Interviewer: This site mixes positively charged side chains and polar amides with aromatic rings and prolines, so a binder must reconcile charge, hydrogen bonding and nonpolar fit. The target is an HTH hxlR-type domain-containing protein from Alphaproteobacteria, and the binder is a nanobody, numbered sequentially along its chain.

Target: MTMQDGKTRFPEGHLTCPVRRTLSVISGKWTLLILHELMVQPRRFNALKRDLNGISQRLLTAQLKAMVEEGLVHREVHDVVPPHVEYSLTAKGHSLKPVIDALEAWGAAEIAAEPAG

Starting nanobody: DVQLVESGGGLVNPGGSLRLSCAASGRTDIINAMGWFRQAPGKEREFVVAITTSGRIVDAVSLEGRFTISRDNAKNTVYLQINSLRPEDTAVYYCASGNLDDDDEDYLADYVDYWGQGTLVTVSS

Predicted complex (target, then binder):
Amino acid sequence: MTMQDGKTRFPEGHLTCPVRRTLSVISGKWTLLILHELMVQPRRFNALKRDLNGISQRLLTAQLKAMVEEGLVHREVHDVVPPHVEYSLTAKGHSLKPVIDALEAWGAAEIAAEPAG
Amino acid sequence: DVQLVESGGGLVNPGGSLRLSCAASGRTDIINAMGWFRQAPGKEREFVVAITTSGRIVDAVSLEGRFTISRDNAKNTVYLQINSLRPEDTAVYYCASGNLDDDDEDYLADYVDYWGQGTLVTVSS
């Protein structure tokens, strides 16, 4: 597949669904929830873990690493005393804000419609 | 908050040994892991070894088992025994506290909430 004469790296037919393209970048609930938290402000690892309630340290590490590799998240080591590591959104990550806003709006309406108690 | 105070650094000959201590004080009930990182001049801070309150140890494979950590829970103190010292072990050694889950195999700087001021270890060449 990747060794054709250099003209095409993917089979034809992958080009037609923008939604599938988006999902290839943001698959899984933790990717979206991390994006949502980082839309608010840069976060240290342990602050993210607390806000994501229920995510394991290993899983959050793997998710953040994958998001850095996808160009969605930036990991910065602040060389100060004491040093600390912060995660923030890249420009590409921030460009997903309209998607996150739509998810939040839809979910908020669902929550508001639920019976009390 | 947690305060960490390292001690025991100094000058040592190649092949020698040294024992570092790190005493934790303050709100030590909010941390479950303590360990050591080191930073050589001009290099990034790197993980050495950590131990949990339950006694589970995670260490850096590249250090060839020369670094041994132990813990005194009653004193909230960890000790780092450094054996077969080499000139490349020259660094500031930092005590670090934070959290390790049961399935963590590495102790990343990302997991550290509190750092000590560091203690210098110099291995003469």

Designer: Every structure here is computed rather than measured, and each effect comes from comparing predicted interfaces. The starting binder contacts the target through CDR3, helped by framework residues Arg45 and Trp115. Each candidate builds on the incumbent, the best design so far.

Interviewer: Take D106E, at a CDR3 aspartate with no steady target contact. What happens to binding?

Designer: Predicted binding increases greatly, making this the incumbent. Glu106 only grazes the target's Arg75, but the pose shifts. The binder's Tyr94 meets target Pro83, and its Asn99 gains contacts with target Gln57, while its Asp101 lets go of Gln57 and Lys49. The benefit may lie in that rearrangement.

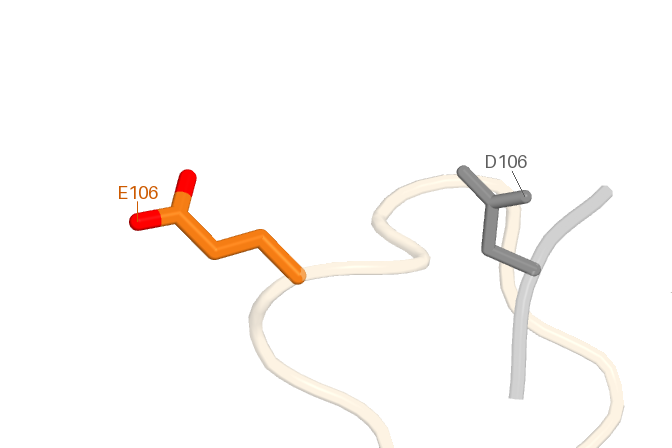
D106E with the old binder laid onto the new pose, old side chain gray and new orange; target residues, blue in these views, are too distant to appear. The close-ups each come from a single predicted structure, whose polar contacts are dashed; a bond that most other predictions lack is treated as absent in the text.

Interviewer: Ala109 in CDR3 brushes the target's Val85. Should I expect A109E to leave binding intact or change it?

Designer: Expect a change for the worse, so the incumbent stays. Glu109 packs against Val85, and the binder's Arg45 gains a salt bridge to target Asp79. These added contacts don't explain the decline.

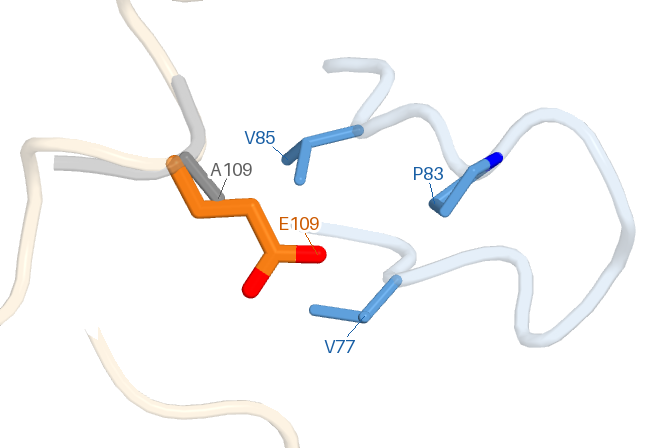
A109E beside target Val77, Pro83 and Val85.

Interviewer: Asn99 in CDR3 lies against the target's Gln57, hydrogen-bonding through both backbone and side chain. Briefly, what does N99F do?

Designer: It erodes predicted binding and is dropped. Phe99 keeps only the backbone bond. The pose shifts, restoring the binder's Asp101 to target Lys49 and Gln57 but breaking contacts made by its Tyr94, Asp102 and Asp104. This pose may depend on the asparagine's amide.

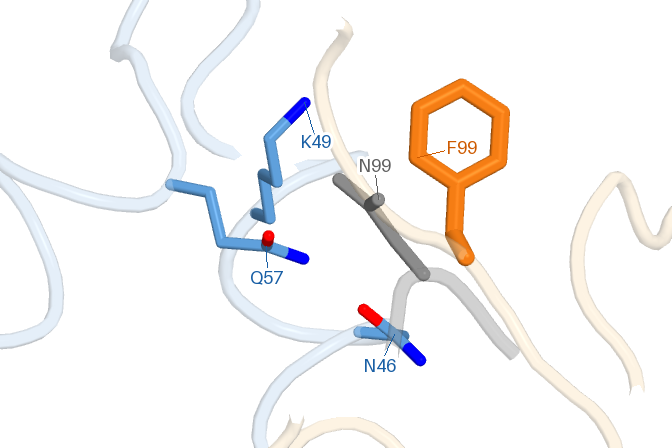
N99F with target Asn46, Lys49 and Gln57.

Interviewer: Now D104V with A109E, both in CDR3. Asp104 forms a salt bridge with the target's Lys65, and Ala109 skims its Val85. Is this candidate at least as good as the incumbent?

Designer: Yes, it is predicted to surpass it, and both replacements carry forward. Val104 packs on target Gln57 and Arg58, while Glu109 lightly touches Arg75, Val77 and Val85. In the shifted pose, the binder's Asp101 regains Lys49 and Gln57, while its Tyr94 and Asn99 lose contacts. Since A109E alone hurt, valine resting on the nonpolar stretches of those side chains may be the help, though the pair could act jointly.

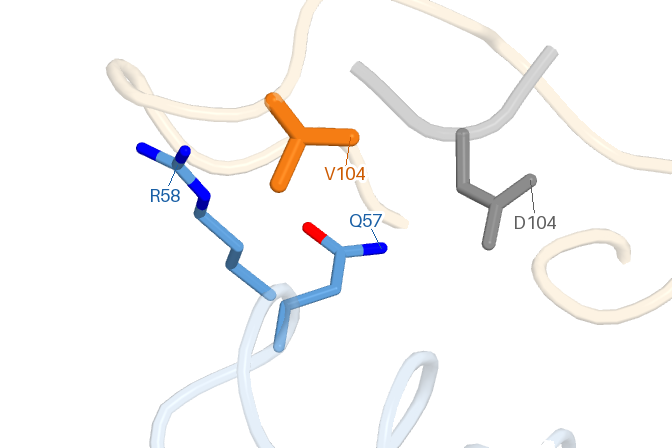
D104V with target Gln57 and Arg58, the old binder laid onto the new pose.

Interviewer: Ile31 in CDR1 has no steady contact, and Asn99 now holds target Gln57 only through its backbone. Does I31G with N99F reduce binding?

Designer: No, predicted binding increases, and this becomes the incumbent. Gly31 stays off the target, Phe99 keeps the backbone bond, and the binder's Asp101 loses its bridge to target Lys49. Phenylalanine may be tolerated now because the amide had already lost its contacts, but neither replacement can be credited separately.

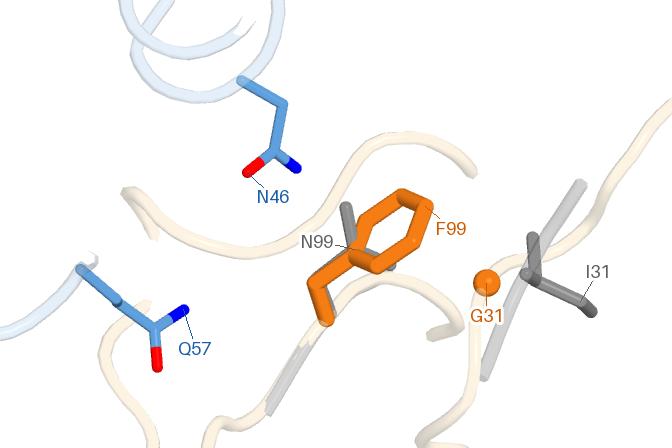
N99F and I31G, with target Asn46 and Gln57.

Interviewer: Suppose we combine D29S in CDR1 with Y107F in CDR3. Neither original residue touches the target steadily. What follows?

Designer: Predicted binding falls sharply, and the incumbent stands. No reliable pose emerges, so there are no new contacts to read, and this pair alone cannot tell us which replacement is responsible.

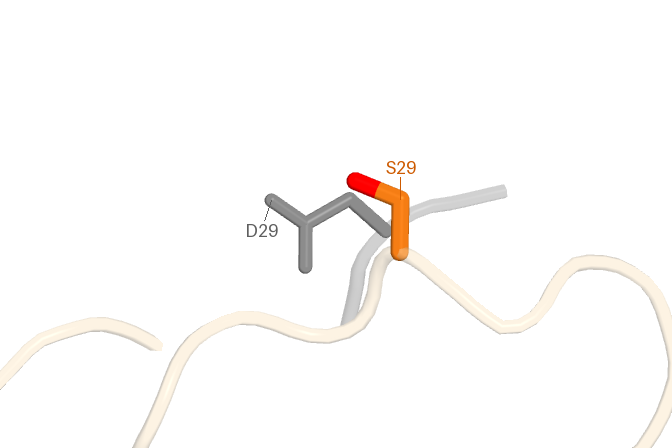
D29S, with the variant laid onto the earlier pose and no target residue close enough to draw.

Interviewer: The binder's Glu109 grazes target Val77 and Val85. Would E109L change binding?

Designer: It should leave it about intact, so Glu109 stays. Leucine just reaches Val85. The position seems too peripheral for a hydrophobic side chain to bury much surface.

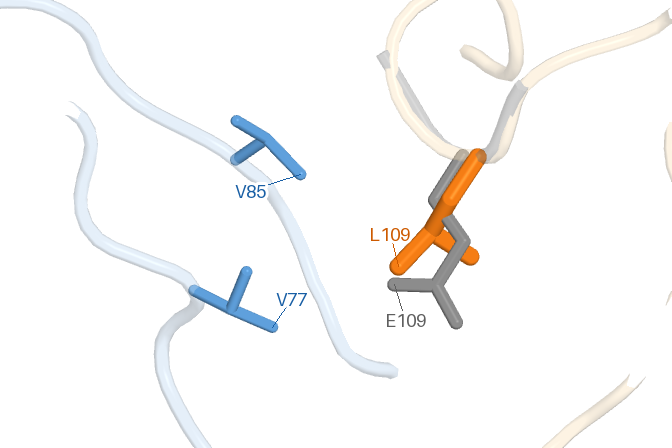
E109L near target Val77 and Val85.

Interviewer: In CDR3, Tyr111 packs on target Phe45 and Gln57, hydrogen-bonds to Thr61 and binds Asn46 through its backbone. Asp113 packs and hydrogen-bonds with Asn46, and its backbone binds Arg44. How does Y111W with D113N affect binding?

Designer: It erodes predicted binding severely, leaving no trustworthy pose, and is discarded. Tryptophan is bulkier and lacks the hydroxyl that suits Thr61, while asparagine removes a charge near Arg44. Either could be responsible.

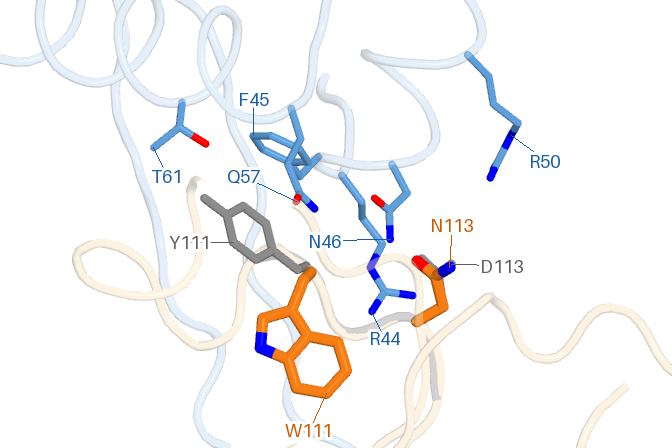
Y111W and D113N laid onto the earlier pose, with target Arg44, Phe45, Asn46, Arg50, Gln57 and Thr61.

Interviewer: Leu100 in CDR3 makes only glancing contact with target Gln57. Does L100R at least match the incumbent?

Designer: No, it falls far short in the prediction. Arg100 merely brushes target Asn46, although the binder's Glu109 gains a salt bridge to Arg75 and packing on Val85. A positive charge may be unwelcome on this basic surface, or leucine may help shape the loop.

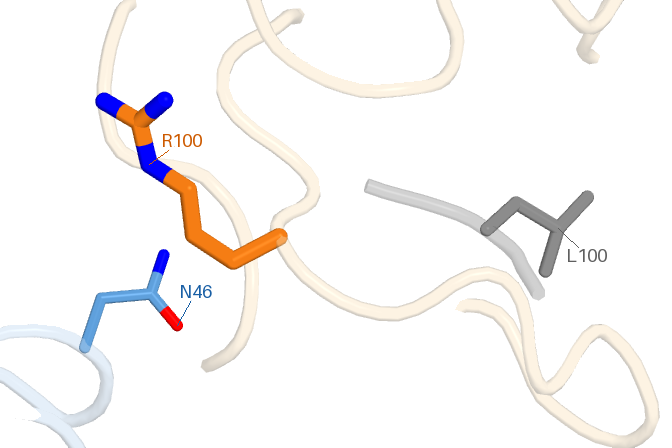
L100R near target Asn46, the old binder laid onto the new pose.

Interviewer: Asp29 in CDR1 and Ile57 in CDR2 both lack steady contacts. Does D29S with I57T weaken binding?

Designer: No, predicted binding holds, and the incumbent remains. Neither new side chain engages the target, which probably explains the indifference.

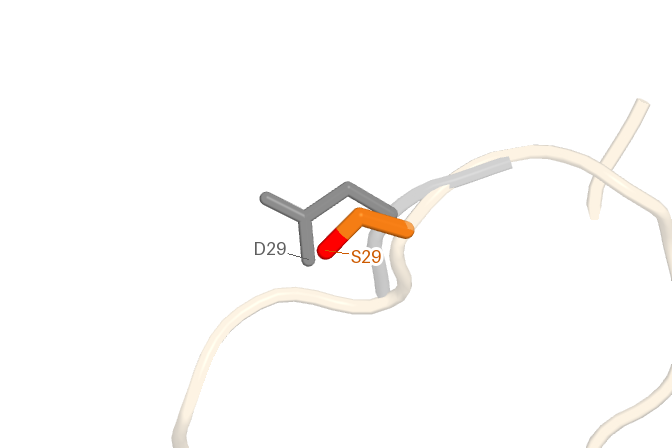
D29S, with no target residue within drawing range.

Interviewer: What happens with I57T alone, at that same noncontacting position?

Designer: Predicted binding stays put, so it isn't adopted. The binder's Thr57 also makes no steady contact, suggesting that the added hydroxyl has nothing to offer this interface.

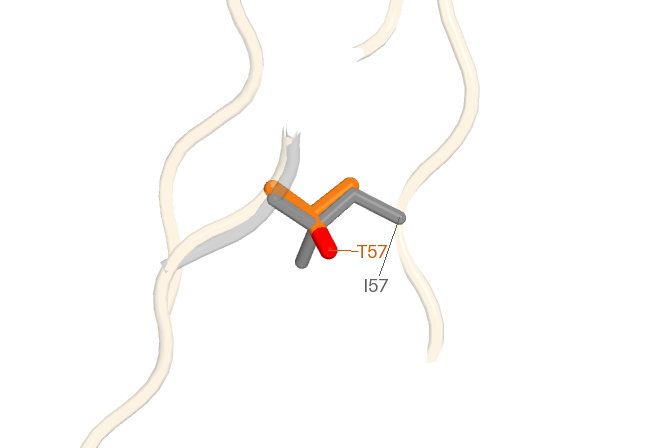
I57T, with no target residue near enough to show.

Interviewer: Met34 in CDR1, like Asp29, has no steady partner on the target. Should D29S with M34R alter binding?

Designer: It is expected to leave it much the same, and the incumbent is retained. Both new residues stay off the target. The binder's Glu109 gains packing on target Val85 while its Trp115 loses packing on Pro83, perhaps an even trade.

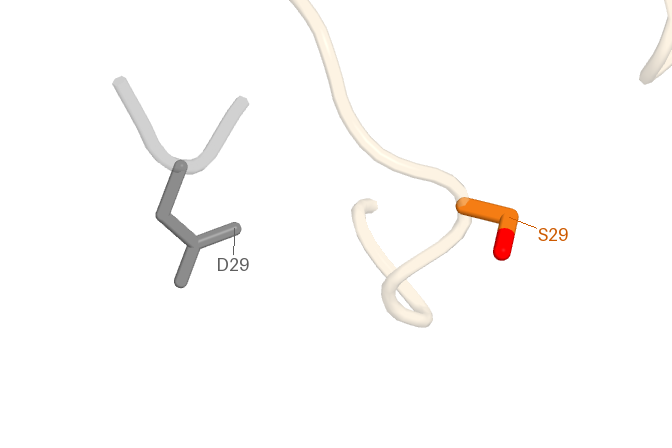
D29S, with the old binder laid onto the new pose and no target residue in range.

Interviewer: And what does D29S do by itself, replacing that contact-free aspartate?

Designer: It leaves predicted binding about as it is, and is not kept. Ser29 finds no partner either. That points to Y107F, alone or in combination, as the cause of the earlier collapse.

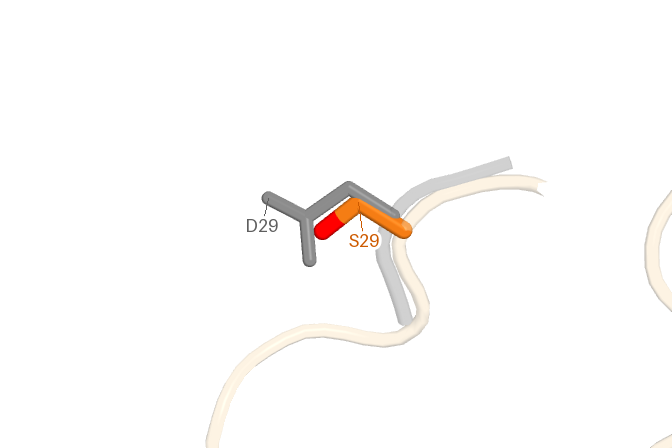
D29S, too far from the target for any of its residues to appear.

Interviewer: Consider M34R with Y107F, again replacing residues without steady contacts. Does that equal the incumbent?

Designer: No, it is predicted to fall far below it. Neither new residue contacts the target, yet the pose shifts and the binder's Val104 loses target Arg58. Both candidates containing Y107F fare badly, while their other replacements are tolerated elsewhere. Tyr107's hydroxyl may support the shape of CDR3, though Y107F never appears alone.

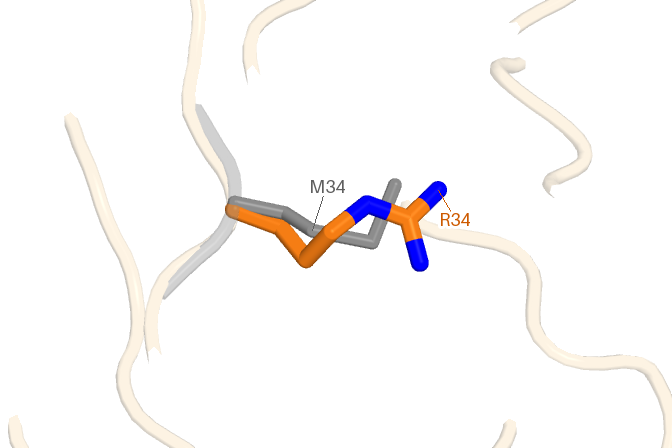
M34R, with the old binder laid onto the new pose and no target residue close enough to show.

Interviewer: Phe99 binds target Gln57 through its backbone. Asp110 in CDR3 packs on target Phe45, Val85 and Tyr87, forms a salt bridge with Arg75 and hydrogen-bonds to Tyr87. Does F99L with D110L reduce binding?

Designer: Yes, predicted binding drops steeply, with no dependable pose, and the pair is rejected. Leucine cannot supply Asp110's salt bridge or hydrogen bond, which is the likelier cause, although F99L may contribute.

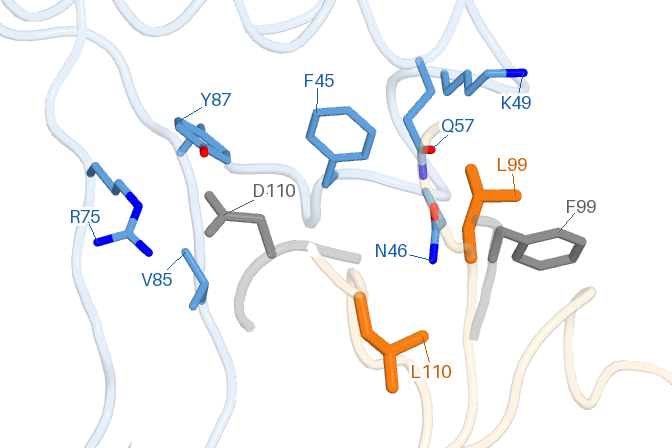
D110L and F99L laid onto the earlier pose, with target Phe45, Asn46, Lys49, Gln57, Arg75, Val85 and Tyr87.

Interviewer: Which design comes out best overall?

Designer: The one carrying I31G, N99F, D104V, D106E and A109E. Its modelled interface is confident, and it is predicted to bind far better than the starting nanobody.

Final design: DVQLVESGGGLVNPGGSLRLSCAASGRTDIGNAMGWFRQAPGKEREFVVAITTSGRIVDAVSLEGRFTISRDNAKNTVYLQINSLRPEDTAVYYCASGFLDDDVEEYLEDYVDYWGQGTLVTVSS

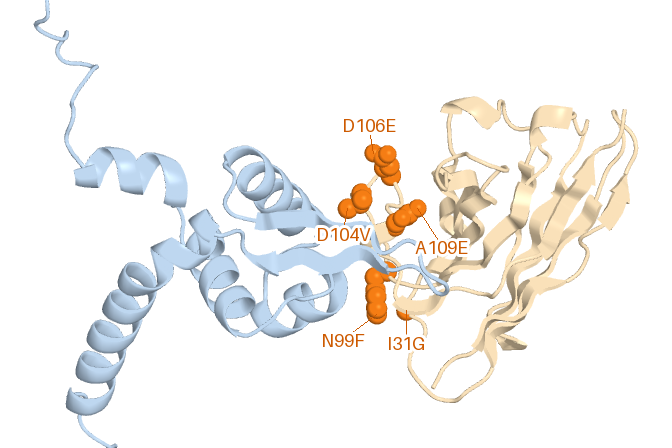
The whole final complex, target pale blue and binder pale orange, with side chains that differ from the start as orange spheres.

Interviewer: So what does this target want from a binder?

Designer: The predictions favor an interface carried by CDR3. At its core, keep the binder's Asp110 as a carboxylate for target Arg75 and Tyr87, Tyr111 as a hydroxyl-bearing ring for Phe45, Gln57 and Thr61, and Asp113 as a hydrogen-bond partner for Asn46. These were changed only in pairs, so their individual weights are uncertain.

Around that core, the favored design puts a small hydrophobic residue at 104 against target Gln57 and Arg58, and glutamate rather than aspartate at 106. The binder's backbone at 99, 101, 103, 112 and 113 bonds to target Gln57, Arg58 and Arg44, while its framework Arg45 and Trp115 cover the patch at target Pro82 and Pro83.

The predictions argue against arginine at binder position 100, against losing Tyr107's hydroxyl, and against disturbing the polar core. Positions 29 and 57 appear tolerant, whereas the effects at 99 and 109 depend on the accompanying replacements. Extra salt bridges do not reliably improve predicted binding, and a residue with no steady target contact can still matter.